Nanobody mutations against putative head decoration protein D

The target was putative head decoration protein D from Prokaryotic dsDNA virus sp.

Target sequence: MPVTAFEPKRLSDLLKFTEEDALDKGYILDFVTVNESAATDYEIGMLVGQVTANSKYKISDPNATDGSEDIAFVVLENISVPATTDTQVKVLVRGKATVADDALVLGDHTLADATAALNAMNPPVLVDEQV

Starting nanobody, numbered sequentially along the chain: QVQLVESGGGLVQAGGSLRLSCTASGRTFDIADMAWFRQAPGKEREFLATVDWDTGGTYYMDSVKGRFTISRDKGKNTVYLQMDSLKPEDTAVYYCTAESFYGYLEEYWGQGTQVTVSS

Structure prediction before any mutation:
């Protein structure tokens, strides 16, 4: 069923494959603590990076210099994060999994950089081109 | 297979309130999220709200934010939509959806429940 352009990402828009036989969602999913300076709506497919100084996460910006410029994980839930408030956010932490390229919310990152970061996970997260 | 059954629809006066329920049955462990949509005659389906099953985190369309509240009861495999300050424009068939892990994410839809708001 197609949905309108006004709806947020669905998890099935992003996750195209997870290993069926041995994995449950608890293996590929985990939670990270995010802290944003301003209230931020997180969306499935956004990318987070870790701030070195406090080990908390925020939306990854390749122009940052605090450590969060490096892509760590993909966001797996739609959630409103209040300003300056530690909030647990569900993320994809490893494969085996395949994500749709057009469901990633890249911000200023290129798809190539995001793909490289996801492929570097262990087991890797693969990025699949949508037709 | 997951089956979704909506209930709680009906006729209500403008300004009134209504609470929809949607219960998931079948192989319902590993639900990832549930959501509510609506469709008025001649219009495309409109997303309203979603809730993450593990965290309870919610997201709402601006058109219903502040008037509608989505919530879930994990023990009953049930999602709710509390609808307050109803307007005639809210008249539609309301659908419940779920995404569930069975190795792959699968999307399920209920058959819908009619909500009619009279002026």
């Amino acid at each position: 069923m197609p949905v309108t352009a006004f709806e947020p990402k669905r998890l099935s828009d992003l996750l195209k494959f997870t290993e069926e036989d041995a994995l449950d969602k608890g293996y590929i999913l985990d939670f990270v603590t995010v802290n944003e300076s301003a209230a931020t709506d997180y969306e499935i497919g956004m990318l987070v990076g870790q701030v070195t100084a406090n080990s908390k996460y925020k939306i990854s910006d390749p122009n940052a210099t605090d450590g969060s410029e490096d892509i760590a994980f993909v966001v797996l839930e739609n959630i409103s994060v209040p300003a300056t408030t530690d909030t647990q956010v569900k993320v994809l932490v490893r494969g085996k999994a395949t994500v749709a390229d057009d469901a990633l919310v890249l911000g200023d990152h290129t798809l190539a950089d995001a793909t490289a970061a996801l492929n570097a996970m262990n087991p890797p997260v693969l990025v699949d081109e949508q037709v | 297979q997951v089956q979704l059954v909506e209930s709680g629809g009906g006729l209500v006066q403008a300004g009134g309130s209504l609470r929809l329920s949607c219960t998931a049955s079948g192989r319902t462990f590993d639900i990832a999220d549930m959501a509510w949509f609506r469709q008025a005659p001649g219009k495309e389906r409109e997303f309203l709200a979603t809730v993450d099953w593990d965290t309870g985190g919610t997201y709402y369309m601006d058109s219903v934010k502040g008037r509608f509240t989505i919530s879930r009861d994990k023990g009953k495999n049930t999602v709710y939509l509390q609808m307050d300050s109803l307007k005639p424009e809210d008249t539609a068939v309301y659908y419940c959806t779920a995404e569930s892990f069975y190795g792959y994410l699968e999307e399920y839809w209920g058959q819908g429940t009619q909500v009619t708001v009279s002026s």

All structures and binding outcomes here were computational predictions, not experimental measurements.

Trial 1, D52S+Y59F, ranked higher than the starting nanobody and became the working design. In CDR2, Asp52 had formed a salt bridge with target Lys90 but sat close to the like charge of target Glu77. Ser52 hydrogen-bonded to Glu77 instead, plausibly relieving repulsion. Phe59 kept the tyrosine's contact with target Asn78 and exchanged Pro8 for Asp41. Binder Thr58 gained a backbone hydrogen bond with target Ser80, while polar contacts with target Lys25 and the bond from binder Thr55 to Glu77 were lost.

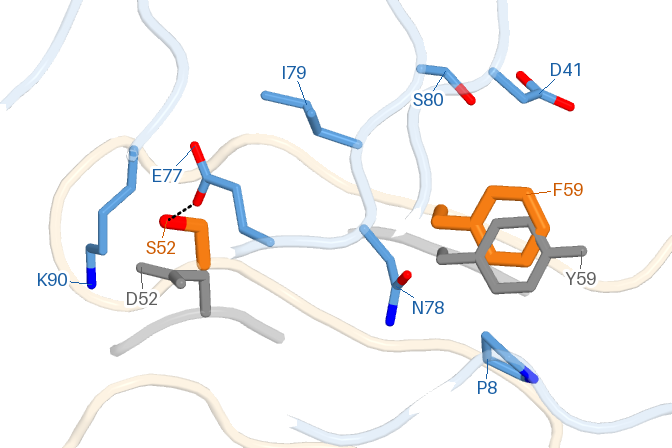
D52S+Y59F near target Glu77, Asn78 and Lys90, with old side chains gray, new ones orange and target residues blue. Here and below, any dashes link polar atoms that lie close in one sampled model; the text counts only contacts that most of the models share.

In trial 2, S52H+T55I+F59H was predicted to bind far worse. The mutations replaced the CDR2 side chains that met target Glu77, Phe31, Asp41 and Asn78. Histidine may have been too bulky for the small serine's place, but no reliable complex emerged to show this.

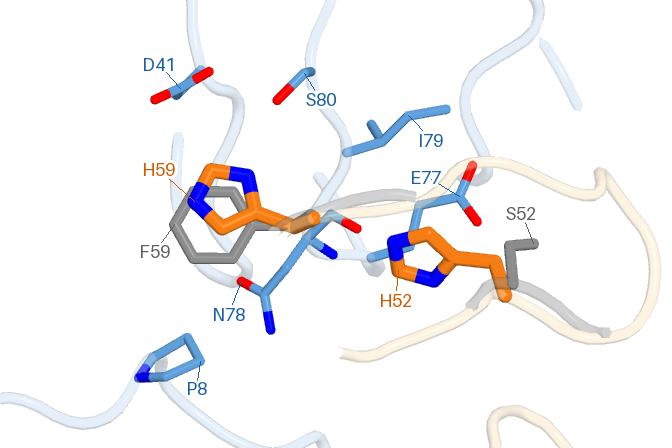
S52H and F59H, overlaid on the earlier pose, near target Asp41, Glu77 and Asn78.

A32F+D33S+F101L, in trial 3, was computed to be favorable and was carried forward. Ala32 in CDR1 had only grazed the target, whereas Phe32 lay against its Leu11, Leu29, Leu76 and Lys90, apparently covering a hydrophobic patch. In CDR3, Leu101 kept only target Lys25 from the broad surface Phe101 had touched, and Glu99 lost a hydrogen bond to target Ser12. Neither residue at position 33 made a lasting contact.

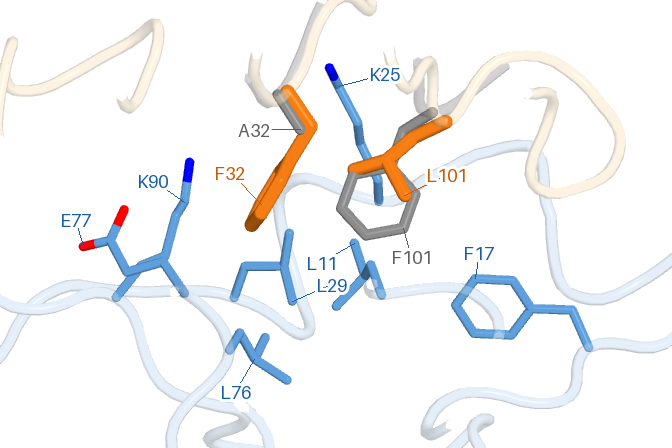
A32F and F101L near target Leu11, Lys25, Leu29, Leu76 and Lys90.

Trial 4 tested F29Y+L105N+E107Q, which the calculation strongly disfavored. Leu105 in CDR3 had rested on target Leu11, Ser12, Leu15 and Phe17. Asn105 hydrogen-bonded to the Leu15 backbone but lost side-chain packing with both leucines, probably a poor exchange on so nonpolar a surface. Gln107 turned a salt bridge with target Arg10 into a hydrogen bond, and position 29 stayed peripheral.

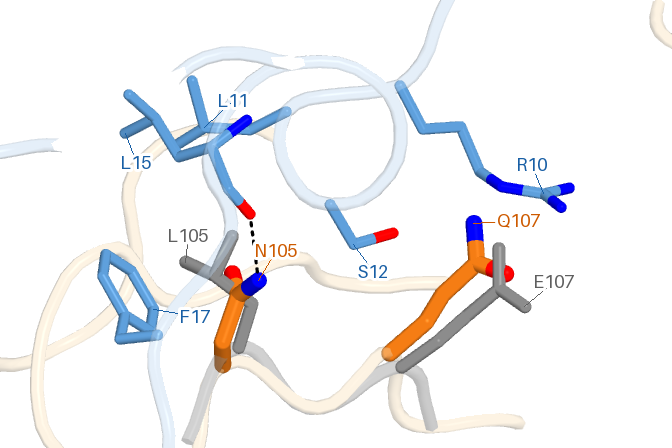
L105N and E107Q beside target Arg10, Leu11, Leu15 and Phe17.

For D30S+G103P+Y104G in trial 5, the predicted effect was neutral, and the working design stood. Ser30 lost a backbone hydrogen bond to target Lys25, Gly104 gave up the tyrosine's contact with target Glu19, and Pro103, like glycine, only brushed target Ala22. Binder Leu101 reached target Tyr27, which may have offset the losses.

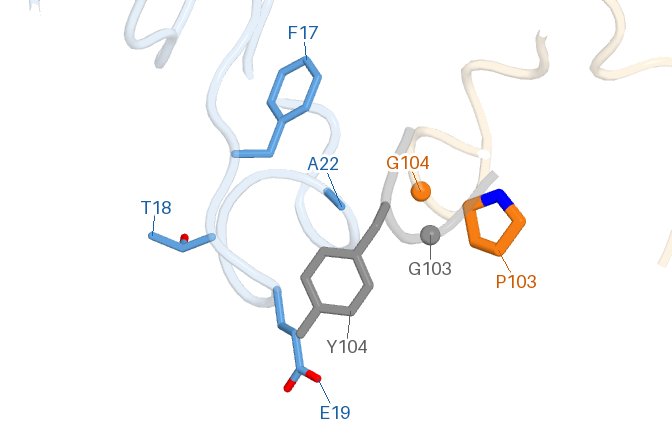
G103P and Y104G near target Phe17, Glu19 and Ala22.

Trial 6, F32Y+T50L+D54N, ranked far lower, with no dependable binding geometry. Tyr32 added a hydroxyl to the ring facing the target's leucines, Asn54 removed the charge that paired with target Lys90, and Leu50 enlarged a residue just within reach of target Asn78. Any of these could have been responsible.

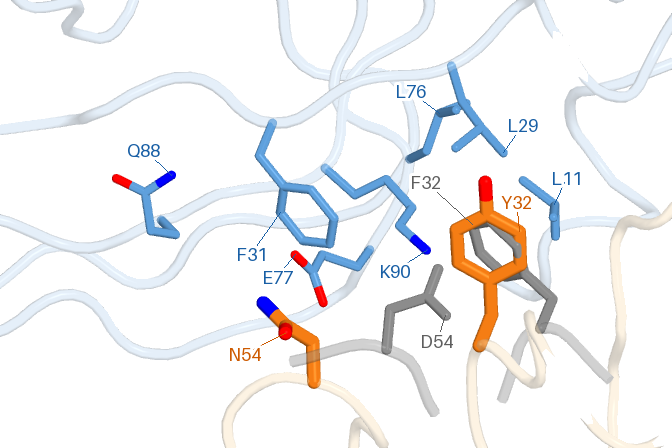
F32Y and D54N near target Leu11, Phe31, Leu76 and Lys90.

In trial 7, T58L+L105M was computed to be highly unfavorable and could not be placed reliably on the target. The earlier contacts did not explain this: Thr58 had bonded to target Ser80 through its backbone, which leucine shares, and methionine kept position 105 hydrophobic.

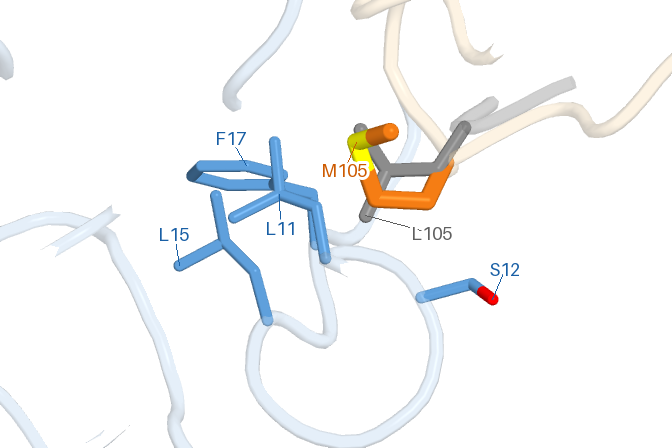
L105M beside target Leu11, Ser12, Leu15 and Phe17.

D30K+Y104F+E107Q ranked about level with the working design in trial 8 and was not kept. Phe104 moved from target Glu19 to Lys16, Phe17, Thr18 and Leu23, while binder Leu105 lost touch with Phe17. Lys30 brought a like charge near target Lys90, and Gln107 again hydrogen-bonded to target Arg10. Since E107Q was tolerated here, it was unlikely to explain trial 4 alone.

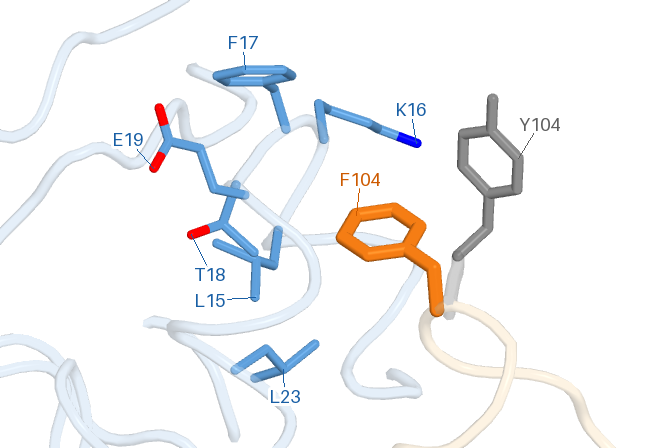
Y104F near target Lys16, Phe17, Thr18, Glu19 and Leu23.

Trial 9 introduced F32N+G57D+L101V and was predicted to be severely deleterious. No trustworthy complex was obtained. Asn32 may have been too short to cover target Leu11 and reach Lys90, but the variant also shortened Leu101, which had touched target Lys25, and put a charge near target Ile79.

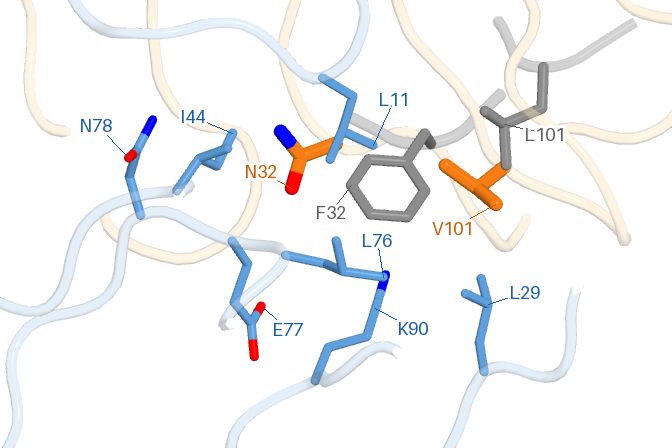
F32N and L101V near target Leu11, Leu29, Leu76 and Lys90.

The calculation strongly disfavored F29V+E99R+L105I in trial 10 and left its placement uncertain. Glu99 had lain against target Arg10 and Leu11 and hydrogen-bonded to the backbone of Leu11 and Ser12. Arginine would probably lose those bonds and repel Arg10. Ile105 also changed the shape presented to target Leu15 and Phe17, while Phe29 had contributed little contact.

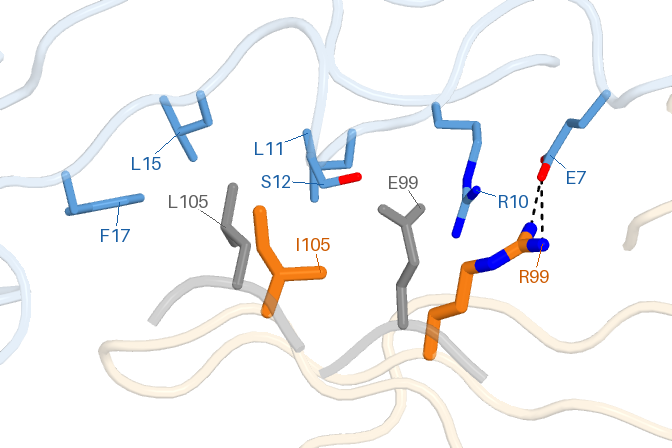
E99R and L105I near target Arg10, Leu11, Ser12 and Leu15.

Trial 11, F32Y+S52K+Y104H, was predicted to bind much worse and gave no convincing complex. Lys52 might have complemented target Glu77, but it was far longer than serine and could have repelled nearby target Lys90. Tyr32 again added a hydroxyl near target Leu11, and His104 replaced the ring touching target Glu19.

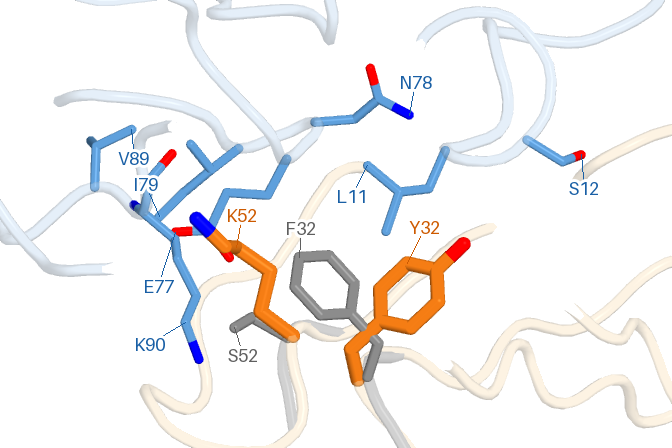
F32Y and S52K, overlaid on the earlier pose, near target Leu11, Glu77 and Lys90.

In trial 12, D30S+G103P+L105P was predicted to be beneficial and became the working design. Pro105 kept leucine's contacts with target Leu11, Ser12, Leu15 and Phe17. Ser30 lost its bond to target Lys25, and Pro103 only skimmed Phe17. Binder Asp54, Leu101 and Tyr104 gained contact with target Lys90, Tyr27 and Phe17, respectively. The prolines may have stiffened CDR3 in a suitable shape. D30S and G103P had also appeared in the neutral trial 5, so the difference lay in adding Pro105, retaining Tyr104, or both.

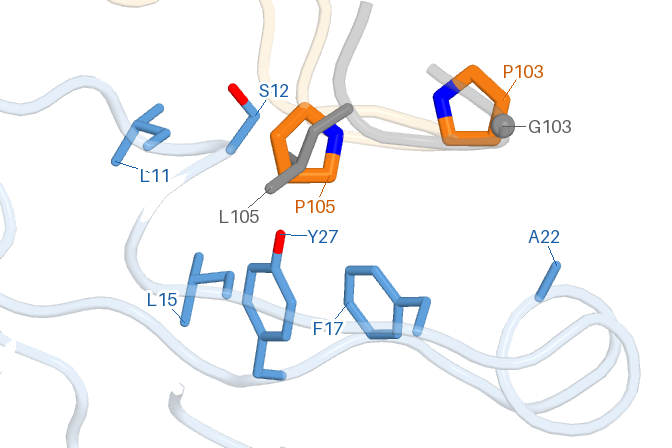
G103P and L105P beside target Leu11, Ser12, Leu15 and Phe17.

D54L+L101P+Y102D ranked far lower in trial 13, without a well-defined complex. Leu54 could not keep the salt bridge to target Lys90. Pro101 replaced a leucine touching target Leu11, Tyr27 and Leu29, and Asp102 replaced a tyrosine hydrogen-bonded to the Tyr27 backbone. The costs could not be separated.

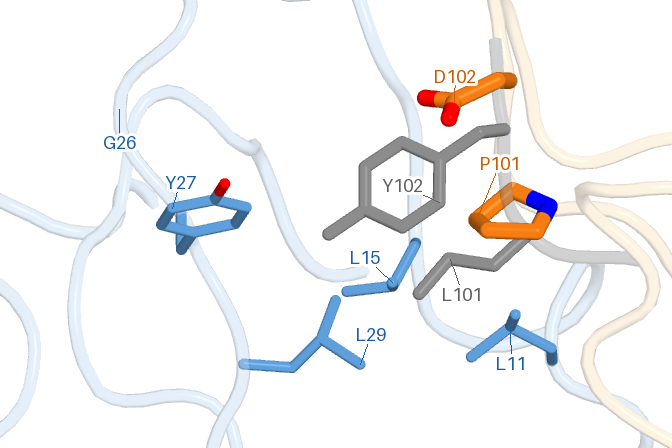
L101P and Y102D near target Leu11, Tyr27 and Leu29.

Trial 14, E99R+Y104G, was computed to be very unfavorable, and its binding mode was unresolved. Gly104 removed the ring that met target Phe17 and Ala22, though that mutation had been tolerated in trial 5. Arg99 beside target Arg10 was the likelier cause, as it had also featured in trial 10.

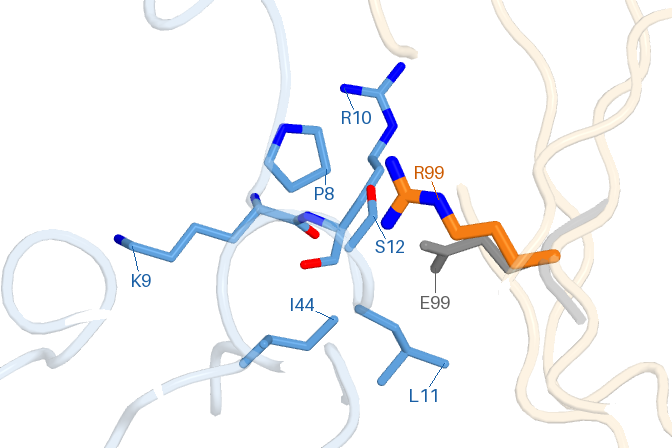
E99R, overlaid on the earlier pose, near target Arg10, Leu11 and Ser12.

With F32Q+T58Q+F59H, trial 15 was predicted to bind better, and the mutations were kept. Gln32 lost the phenylalanine's contact with target Leu76 but still touched Leu11 and hydrogen-bonded to Lys90, suggesting that a long amide suited this partly polar site. Gln58 preserved the backbone bond with target Ser80. His59 retained contact with target Asp41 and Ile79 and added a hydrogen bond to Ser80, so F59H alone probably had not caused the drop in trial 2. Binder Leu101 shifted from target Leu11 to Leu15.

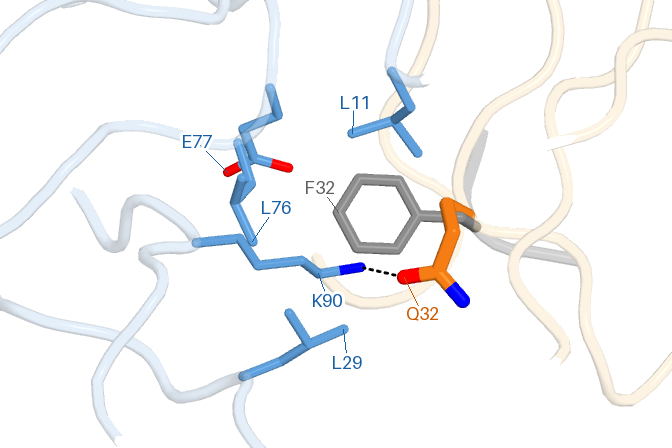
F32Q near target Leu11, Leu76 and Lys90.

In trial 16, T55D+G57N+P105D was heavily disfavored by the calculation and had no credible placement. Aspartates replaced residues that had lain against target Phe31 and the Leu11, Leu15 and Phe17 patch, where burying charge would probably be costly. Asn57 also added bulk near target Ile79.

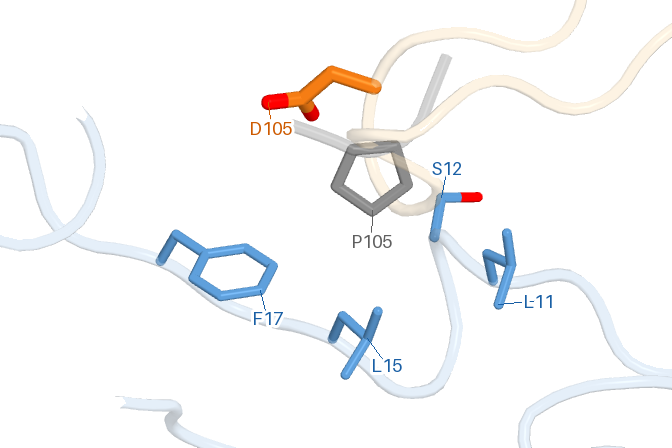
P105D, overlaid on the earlier pose, beside target Leu11, Leu15 and Phe17.

The best design was that of trial 15, which also carried the surviving mutations from trials 1, 3 and 12. It ranked far higher than the start, and its interface was predicted with confidence.

Final sequence: QVQLVESGGGLVQAGGSLRLSCTASGRTFSIQSMAWFRQAPGKEREFLATVSWDTGGQHYMDSVKGRFTISRDKGKNTVYLQMDSLKPEDTAVYYCTAESLYPYPEEYWGQGTQVTVSS

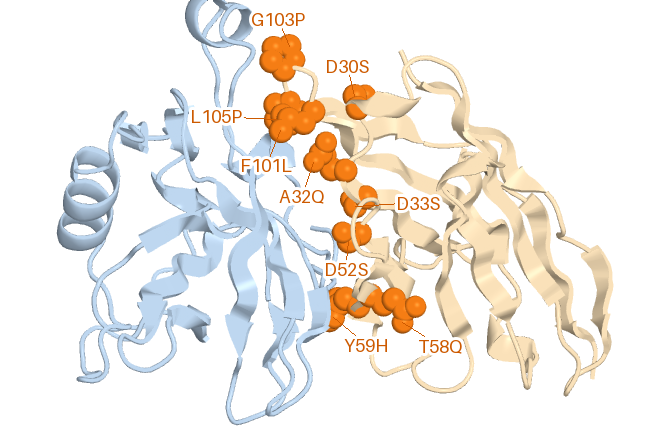
The final complex, with the target pale blue, the binder pale orange and side chains that differ from the start as orange spheres.

The predictions favored a CDR3 that covered the target's Leu11, Leu15, Phe17 and Tyr27 with Leu101, Tyr104 and Pro105, and placed Glu99 and Glu107 beside its Arg10. Framework Phe37 and Phe47 covered target Pro8. In CDR1 and CDR2, the favored designs had a small Ser52 bonding to target Glu77, Asp54 and Gln32 engaging Lys90, Thr55 against Phe31, and His59 and the backbone of residue 58 bonding to Ser80. Strongly disfavored variants included those with arginine at 99, bulky residues at 52, tyrosine or asparagine at 32, no acid at 54, or anything tried at 105 other than leucine or proline. Every trial combined mutations, so these preferences remained inferences about individual positions.